# Recognition of a transposon-transfer assisting protein by an antibody Fv

The target is a bacterial transposon-transfer assisting protein: MGQFNFEETNLICCYRKKTRADTVAAITAALPHMETEIQELAERTAEKLKKLTEDEFAGLVFLPAEDME

The starting Fv, numbered sequentially along each chain, is: VH: QVQLVQSGAEVKKPGASVKVSCKGSGYTFTGLSIHWVRQAPGQRLEWIGEIDPGTGYTRYNQKFKGRVTLTVDISASTAYMELSSLRSEDTAVYYCARENFNIFAFDIWGQGTLVTVSS VL: DVVMTQSPLSLPVTPGEPASISCRSSQSPVYGKIRPLVNWYLQKPGQSPQLLIYGASNRFSGVPDRFSGSGSGTDFTLKISRVEAEDVGVYYCMQMSFSSFTFGQGTKVEIK

Predicted structure:
């Protein structure tokens, strides 16, 4: 069962990098440029990502059902 | 097995508040988001908001700005929607629905709760 | 907000005949290079909505194969190859986007 809802998944796909740490950094760096409502979503998504190991992050397969090749 | 069961119909006066419950069973309640959707008589479905029971995080349709509050009681596997400052146009059937995170769709719906607002 | 517009709003059908329902979004419900995120629900008389199609074209578990969905960009279609009496009700398309989750007006399918 996935741990990320639609909006969180979509956000991760927009900022995804090779590693979990770099993905969190990309989301965090973008926060000042986001609309207020999206900032809250981005902050919660980053916090959920921080709970994953890099192996768990690498194993996330969002897009074979949605947007990844 | 998987089901969402909502509280019973409510009759309210303008200016009051209503709190509708939605009890989930047959799945890990904290694992999936609960959405709230309403349907006024003869009208389309309208999304109200969502709550992640595992974190308590919420998002709301801006149309309900300041009037809706979504909460959960994890120990009771129950989500709540409270709508305040009721008006006659809030008369509707209110549904809770579970988002399936594998398909991004509402795969389980509650039976609906009729809220009638009349003077 | 993305507005979903359904056509027709009322669809009387003869049992055994095909039916087709159109749904158009005011802007593309995609993010970057992604598939359409449009779902279809059926609300039978006196019941809660039930999921038929997710991701524009995937039948949900237990949905008969006479239902099919298609479309991309801003234009989406639900088809019923042979309408049965139990198919009556109101069909809604729904889009999911960053900013909003919105439903079409509904298409009432009824036996004539």
């Amino acid at each position: 069962m996935g741990q990320f809802n639609f909006e969180e998944t979509n956000l991760i796909c927009c900022y995804r990098k090779k590693t979990r740490a770099d993905t969190v950094a990309a989301i965090t760096a973008a926060l000042p440029h986001m609309e207020t409502e999206i900032q809250e979503l981005a902050e919660r998504t980053a916090e959920k990502l921080k709970k994953l190991t890099e192996d768990e992050f690498a194993g996330l397969v969002f897009l074979p059902a949605e947007d990844m090749e | 097995q998987v089901q969402l069961v909502q509280s019973g119909a409510e009759v309210k006066k303008p200016g009051a508040s209503v709190k509708v419950s939605c009890k989930g069973s047959g799945y890990t309640f904290t694992g999936l988001s609960i959405h709230w959707v309403r349907q006024a008589p003869g009208q389309r479905l309208e999304w109200i908001g969502e709550i992640d029971p595992g974190t308590g995080y919420t998002r709301y349709n801006q149309k309900f700005k300041g009037r809706v509050t979504l909460t959960v009681d994890i120990s009771a596997s129950t989500a709540y929607m409270e709508l305040s400052s009721l008006r006659s146009e809030d008369t509707a059937v209110y549904y809770c629905a579970r988002e399936n995170f594998n398909i991004f769709a509402f795969d389980i719906w509650g039976q609906g709760t009729l809220v009638t607002v009349s003077s | 907000d993305v507005v979903m517009t359904q056509s027709p709003l009322s669809l009387p059908v003869t049992p055994g005949e095909p039916a087709s329902i159109s749904c158009r979004s005011s802007q593309s419900p995609v993010y970057g290079k992604i598939r359409p995120l449009v779902n279809w629900y059926l609300q039978k008389p006196g019941q809660s909505p039930q999921l038929l199609i997710y991701g524009a074209s995937n039948r949900f578990s237990g949905v008969p194969d006479r239902f099919s969905g298609s479309g991309s960009g801003t234009d989406f279609t639900l088809k019923i190859s042979r309408v049965e009496a139990e198919d009556v009700g109101v069909y809604y398309c729904m889009q999911m986007s960053f900013s909003s989750f919105t439903f079409g007006q509904g298409t009432k399918v009824e036996i004539k």

Every structure and effect described here is a computed prediction, not a measurement.

## Heavy-chain contacts with target Asn5 and Arg44

The first candidate combines heavy-chain E50N and E99Q, and predicted target engagement is greatly reduced relative to the start. Originally, heavy-chain Glu50 hydrogen-bonds to target Asn5, while heavy-chain Glu99 rests against Asn5 and hydrogen-bonds to the backbone of target Phe6. Both acids lie near target Glu7, yet the neutral amides yield no reliable pose. The hydrogen bonds may outweigh the repulsion, although the two edits cannot be judged separately.

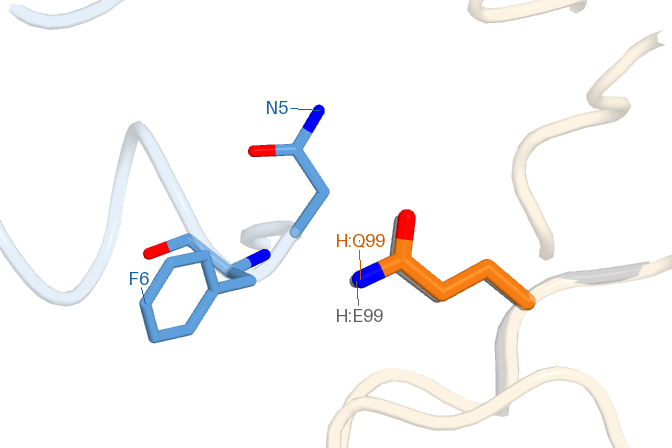
Heavy-chain E99Q is laid onto the earlier pose near target Asn5 and Phe6, with the old side chain gray, the new one orange and target residues blue. Dashes in these pictures mark polar contacts in a single prediction; the text counts only contacts that most of the models share.

Heavy-chain Y57D is predicted to weaken binding severely. The tyrosine lies against target Arg44, and with aspartate the complex has no dependable arrangement. An acid might seem a natural partner for arginine, but this short one probably cannot replace the broad surface of a ring.

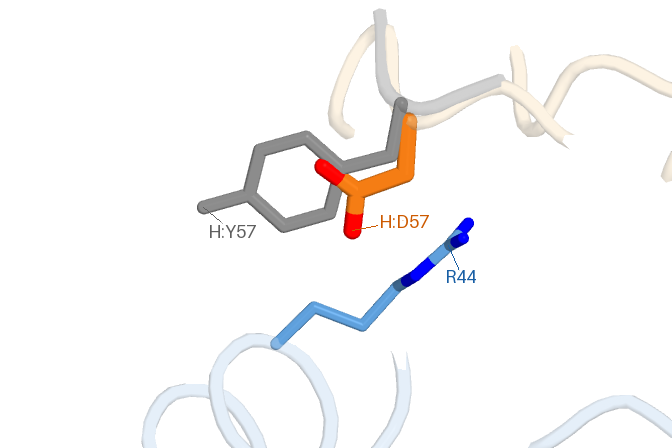
Heavy-chain Y57D is laid onto the earlier pose beside target Arg44.

## Target Thr9 to Leu11 and the C-terminal loop

In the modelled complex, the heavy-chain F104Y variant binds about as favorably as the running best, which is still the start. Tyrosine keeps the contacts with target Asn5, Phe6 and Thr9 and adds a hydrogen bond to Thr9. That bond may only repay the cost of taking the hydroxyl out of water. Phenylalanine stays.

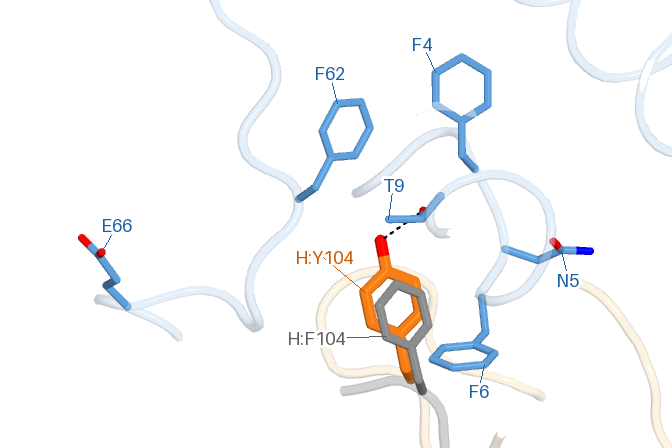
Heavy-chain F104Y is shown with target residues including Asn5, Phe6 and Thr9.

The model says light-chain R35S weakens the interface. The arginine only grazes target Pro64, Glu66 and Asp67, but with serine the placement of the Fv becomes uncertain. Such light contact hardly explains the loss, though longer-range attraction to this acidic loop might.

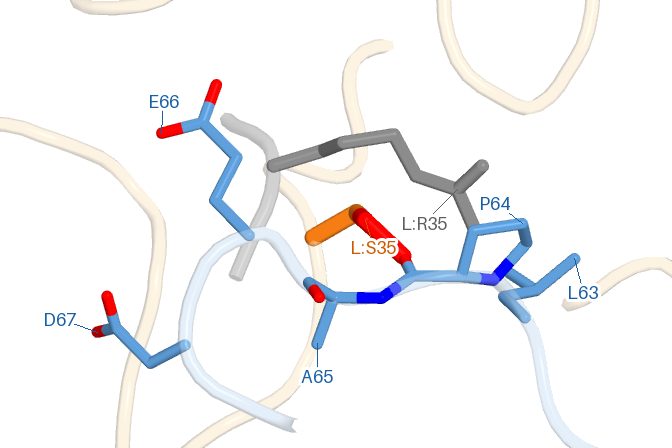
Light-chain R35S appears beside the target segment from Leu63 to Asp67.

With light-chain F98I, predicted target engagement improves relative to the running best. Phenylalanine touches target Asn10, Leu11 and Leu41, whereas isoleucine keeps the two leucines and gives up Asn10. A smaller, branched side chain may fit these helical leucines better than a flat ring. The edit is carried forward.

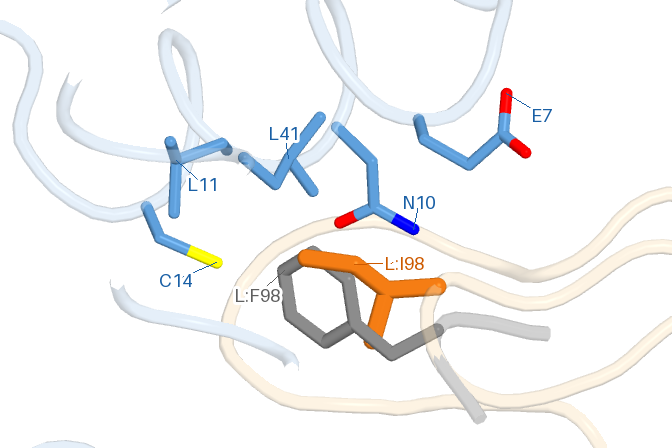
Light-chain F98I is shown among target residues including Asn10, Leu11 and Leu41.

## Target Glu7, Arg44 and the N-terminal loop

Heavy-chain R59E is expected to weaken binding greatly. The arginine lies against target Glu7 and forms a salt bridge with it, and the variant has no trustworthy pose. Charge reversal probably turns attraction into repulsion, in a region where heavy-chain Glu50 and Glu99 already crowd the same target acid.

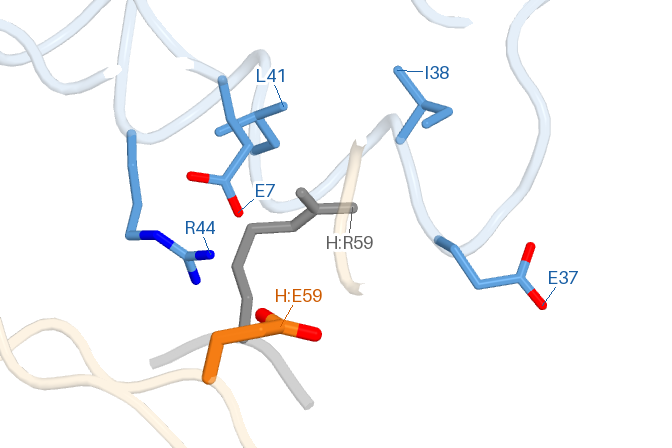
Heavy-chain R59E is shown with target residues including Glu7, Glu37 and Leu41.

The candidate carrying heavy-chain F101L and light-chain F101Y is modelled as binding far less favorably than the running best. Heavy-chain Phe101 spans target Gly2, Gln3, Phe4 and Asn5, and light-chain Phe101 meets target Phe6 and Glu7. After the edits, no clear binding mode emerges. Leucine may cover too little of the loop, or the new hydroxyl may be hard to accommodate, but neither edit is tested alone.

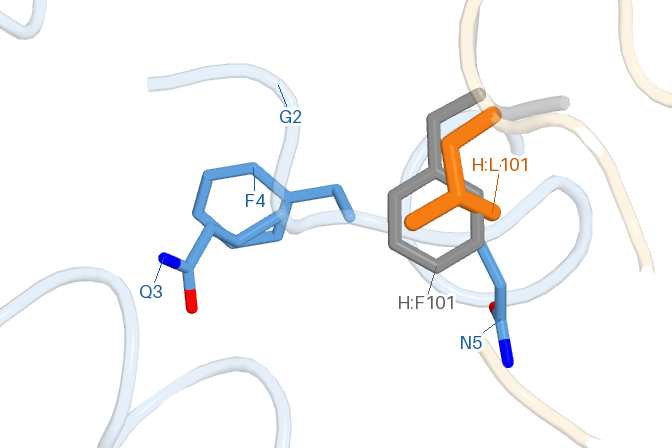
Heavy-chain F101L appears alongside target Gly2, Gln3, Phe4 and Asn5.

Heavy-chain Y57Q, according to the model, sharply weakens the interface. The ring that rests on target Arg44 is again removed, and the Fv cannot be placed with confidence. Since a neutral amide fails as the acid does, the missing aromatic surface is a likelier cause than charge.

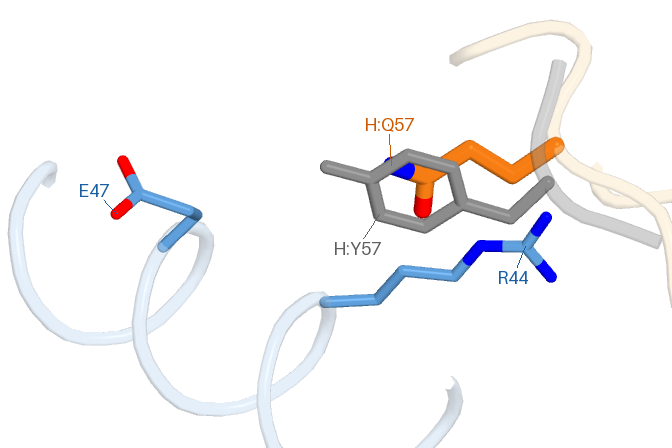
Heavy-chain Y57Q is shown near target Arg44 and Glu47.

The predicted effect of heavy-chain S33D is improved target engagement. Serine scarcely reaches target Asn5, while aspartate hydrogen-bonds to it, plausibly because a carboxylate reaches farther and is a good acceptor for an amide. Elsewhere, light-chain Tyr31 gains contact with target Ile38, and light-chain Phe101 loses contact with target Phe6. The edit joins light-chain F98I in the running best.

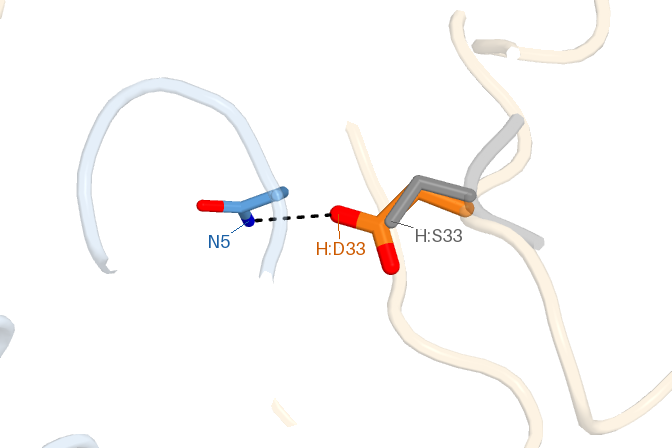
Heavy-chain S33D is shown with target Asn5.

## Light-chain loops and the heavy-chain periphery

Light-chain I34F has essentially no effect on predicted binding. Isoleucine contacts target Thr9, Asn10, Cys13 and Glu66, and makes a backbone hydrogen bond to Asn10. Phenylalanine keeps Asn10 and Cys13, lacks that bond, and trades the other contacts for target Phe6 and Pro64. Meanwhile, light-chain Arg35 gains target Glu66 and light-chain Ile98 loses target Glu7. The exchanges appear to cancel, and the edit is set aside.

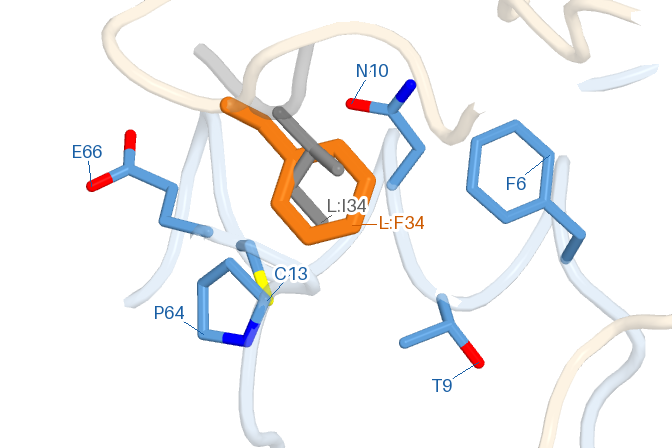
Light-chain I34F is shown with target residues including Phe6, Asn10, Cys13 and Pro64.

In the computed complex, the light-chain F101N variant binds less favorably than the running best. The ring lies against target Glu7, whereas asparagine makes no lasting contact with the target. Heavy-chain Arg59 gains packing against Glu7, but heavy-chain Asp33 also comes close to that like charge. Lost surface and added repulsion may both contribute.

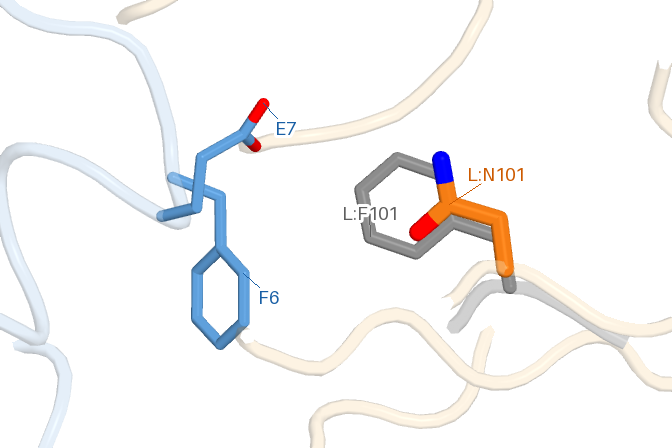
Light-chain F101N appears beside target Phe6 and Glu7.

The model says heavy-chain G31D leaves the interface about as strong as before. Neither glycine nor aspartate makes a consistent contact with the target, so the added charge probably lies too far away to matter. The edit is not kept.

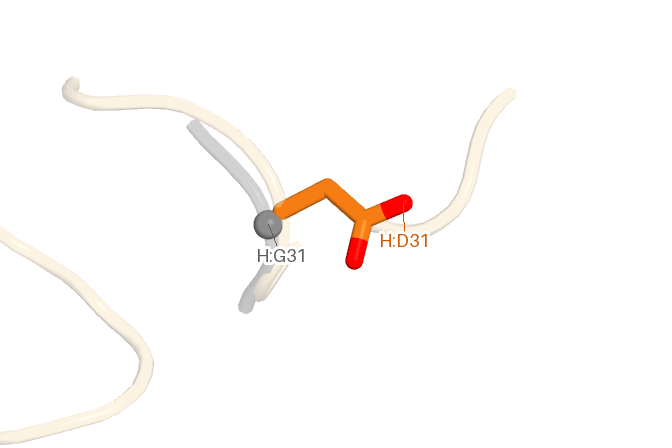
Heavy-chain G31D is shown with no target residue close enough to draw.

## The helical face of the target

With heavy-chain R59L, predicted target engagement is reduced. The salt bridge to target Glu7 disappears, leucine only brushes Glu7 and target Arg44, and light-chain Ile98 loses target Leu11. The penalty is smaller than with glutamate, which fits an electrostatic reading: removing the positive charge is costly, and reversing it costs more.

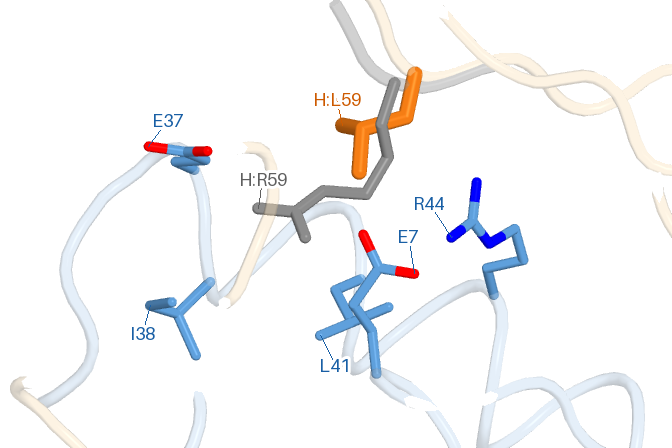
Heavy-chain R59L is shown with target residues including Glu7 and Arg44.

Heavy-chain F104N together with light-chain Y31H is predicted to weaken binding. Heavy-chain Phe104 covers target Asn5, Phe6, Thr9 and Leu63, of which asparagine retains only Phe6. Light-chain Tyr31 rests on target Ile38, whereas histidine just skims target Cys14. The pose shifts, and light-chain Ile34 loses target Thr9. Both replacements offer less nonpolar surface, which may explain the loss, but their shares are unknown.

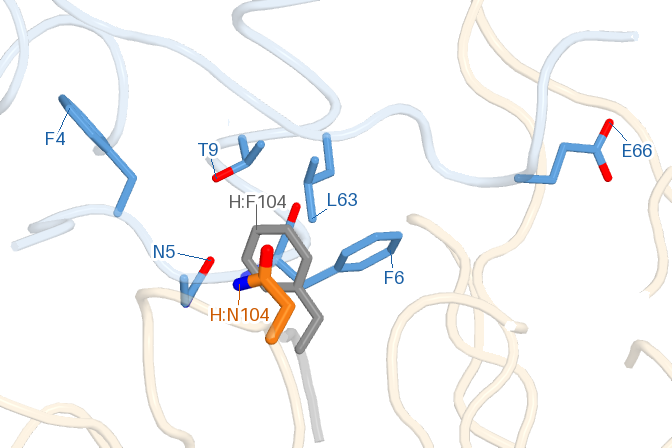
Heavy-chain F104N is shown among target residues including Asn5, Phe6, Thr9 and Leu63.

The candidate with light-chain I34F and P36S binds more favorably than the running best in the modelled complex. Light-chain residue 34 leaves target Thr9, Cys13 and Glu66 and now lies against target Asn10, Leu11 and Cys14. The backbone hydrogen bond to Asn10 passes to light-chain Arg35. The new serine lightly touches target Phe6, where proline has no persistent contact.

Because I34F alone makes little difference to the same running best, P36S matters at least in its company. Removing proline may free the loop to seat the ring differently, though P36S is not tested by itself. Both edits are carried forward.

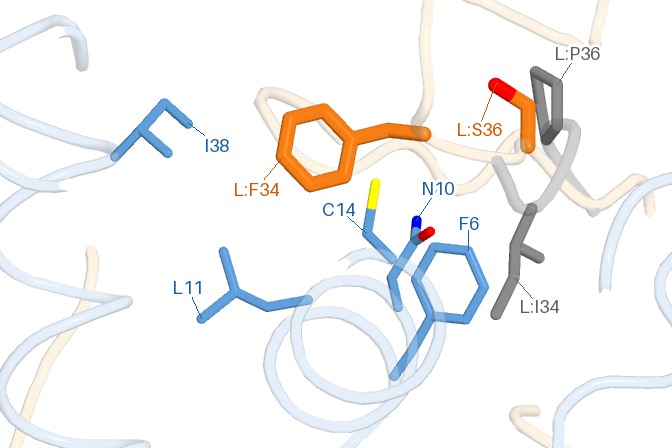
Light-chain I34F and P36S are shown near target Phe6, Asn10, Leu11 and Cys14, with the old binder laid onto the new pose.

Light-chain S99L leaves the predicted strength of the interface about the same. Serine has no stable target partner, and leucine reaches target Ile38. The contacts do not explain why this added nonpolar packing brings no gain, and serine stays.

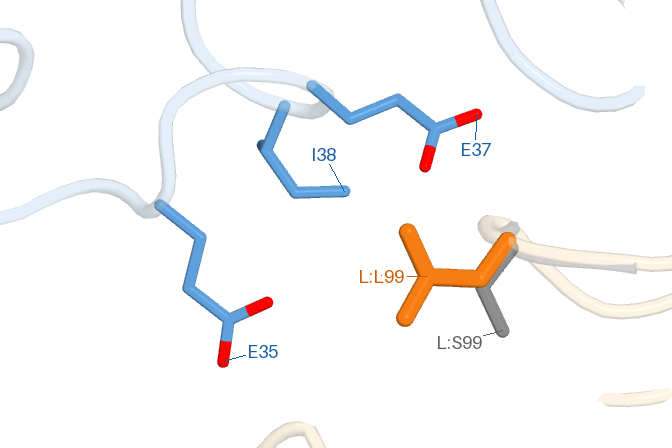
Light-chain S99L appears near target Glu35, Glu37 and Ile38.

## The interface as a whole

The best design overall carries heavy-chain S33D and light-chain I34F, P36S and F98I. It is predicted to bind far more favorably than the start, and its interface is modelled with confidence.

Its sequence is: VH: QVQLVQSGAEVKKPGASVKVSCKGSGYTFTGLDIHWVRQAPGQRLEWIGEIDPGTGYTRYNQKFKGRVTLTVDISASTAYMELSSLRSEDTAVYYCARENFNIFAFDIWGQGTLVTVSS VL: DVVMTQSPLSLPVTPGEPASISCRSSQSPVYGKFRSLVNWYLQKPGQSPQLLIYGASNRFSGVPDRFSGSGSGTDFTLKISRVEAEDVGVYYCMQMSISSFTFGQGTKVEIK

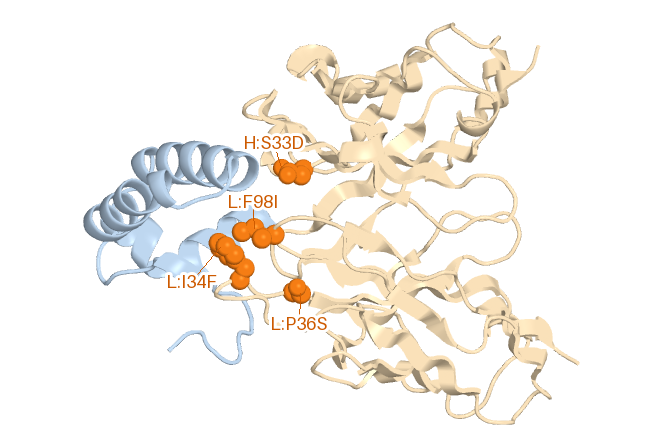
The whole final complex is shown with the target pale blue, the binder pale orange and the side chains that differ from the start as orange spheres.

Around the target's N-terminal segment, the predictions favor aromatic cover combined with hydrogen-bond acceptors. Heavy-chain Phe101 lies along target Gly2 to Asn5, while heavy-chain Phe104, where tyrosine is tolerated, joins light-chain Leu37 and Met96 around target Phe6. Heavy-chain Asp33 bonds to target Asn5, and heavy-chain Glu99 to the backbone of Phe6.

Among the target's charged residues, Glu7 is best served by arginine at heavy-chain 59 and phenylalanine at light-chain 101, and Arg44 by the ring of heavy-chain Tyr57. Target Lys48 pairs with heavy-chain Asp52, which no candidate varies.

On the target's helical face, the predictions favor nonpolar side chains: light-chain Ile98, which finally rests on target Ile38 and Leu41, and light-chain Phe34 against target Asn10, Leu11 and Cys14, accompanied by light-chain Arg35 and Ser36.

They disfavor an acid or leucine at heavy-chain 59, serine at light-chain 35, smaller polar residues in place of contacting rings, and amides in place of both heavy-chain Glu50 and Glu99. An extra contact alone does not guarantee better predicted binding.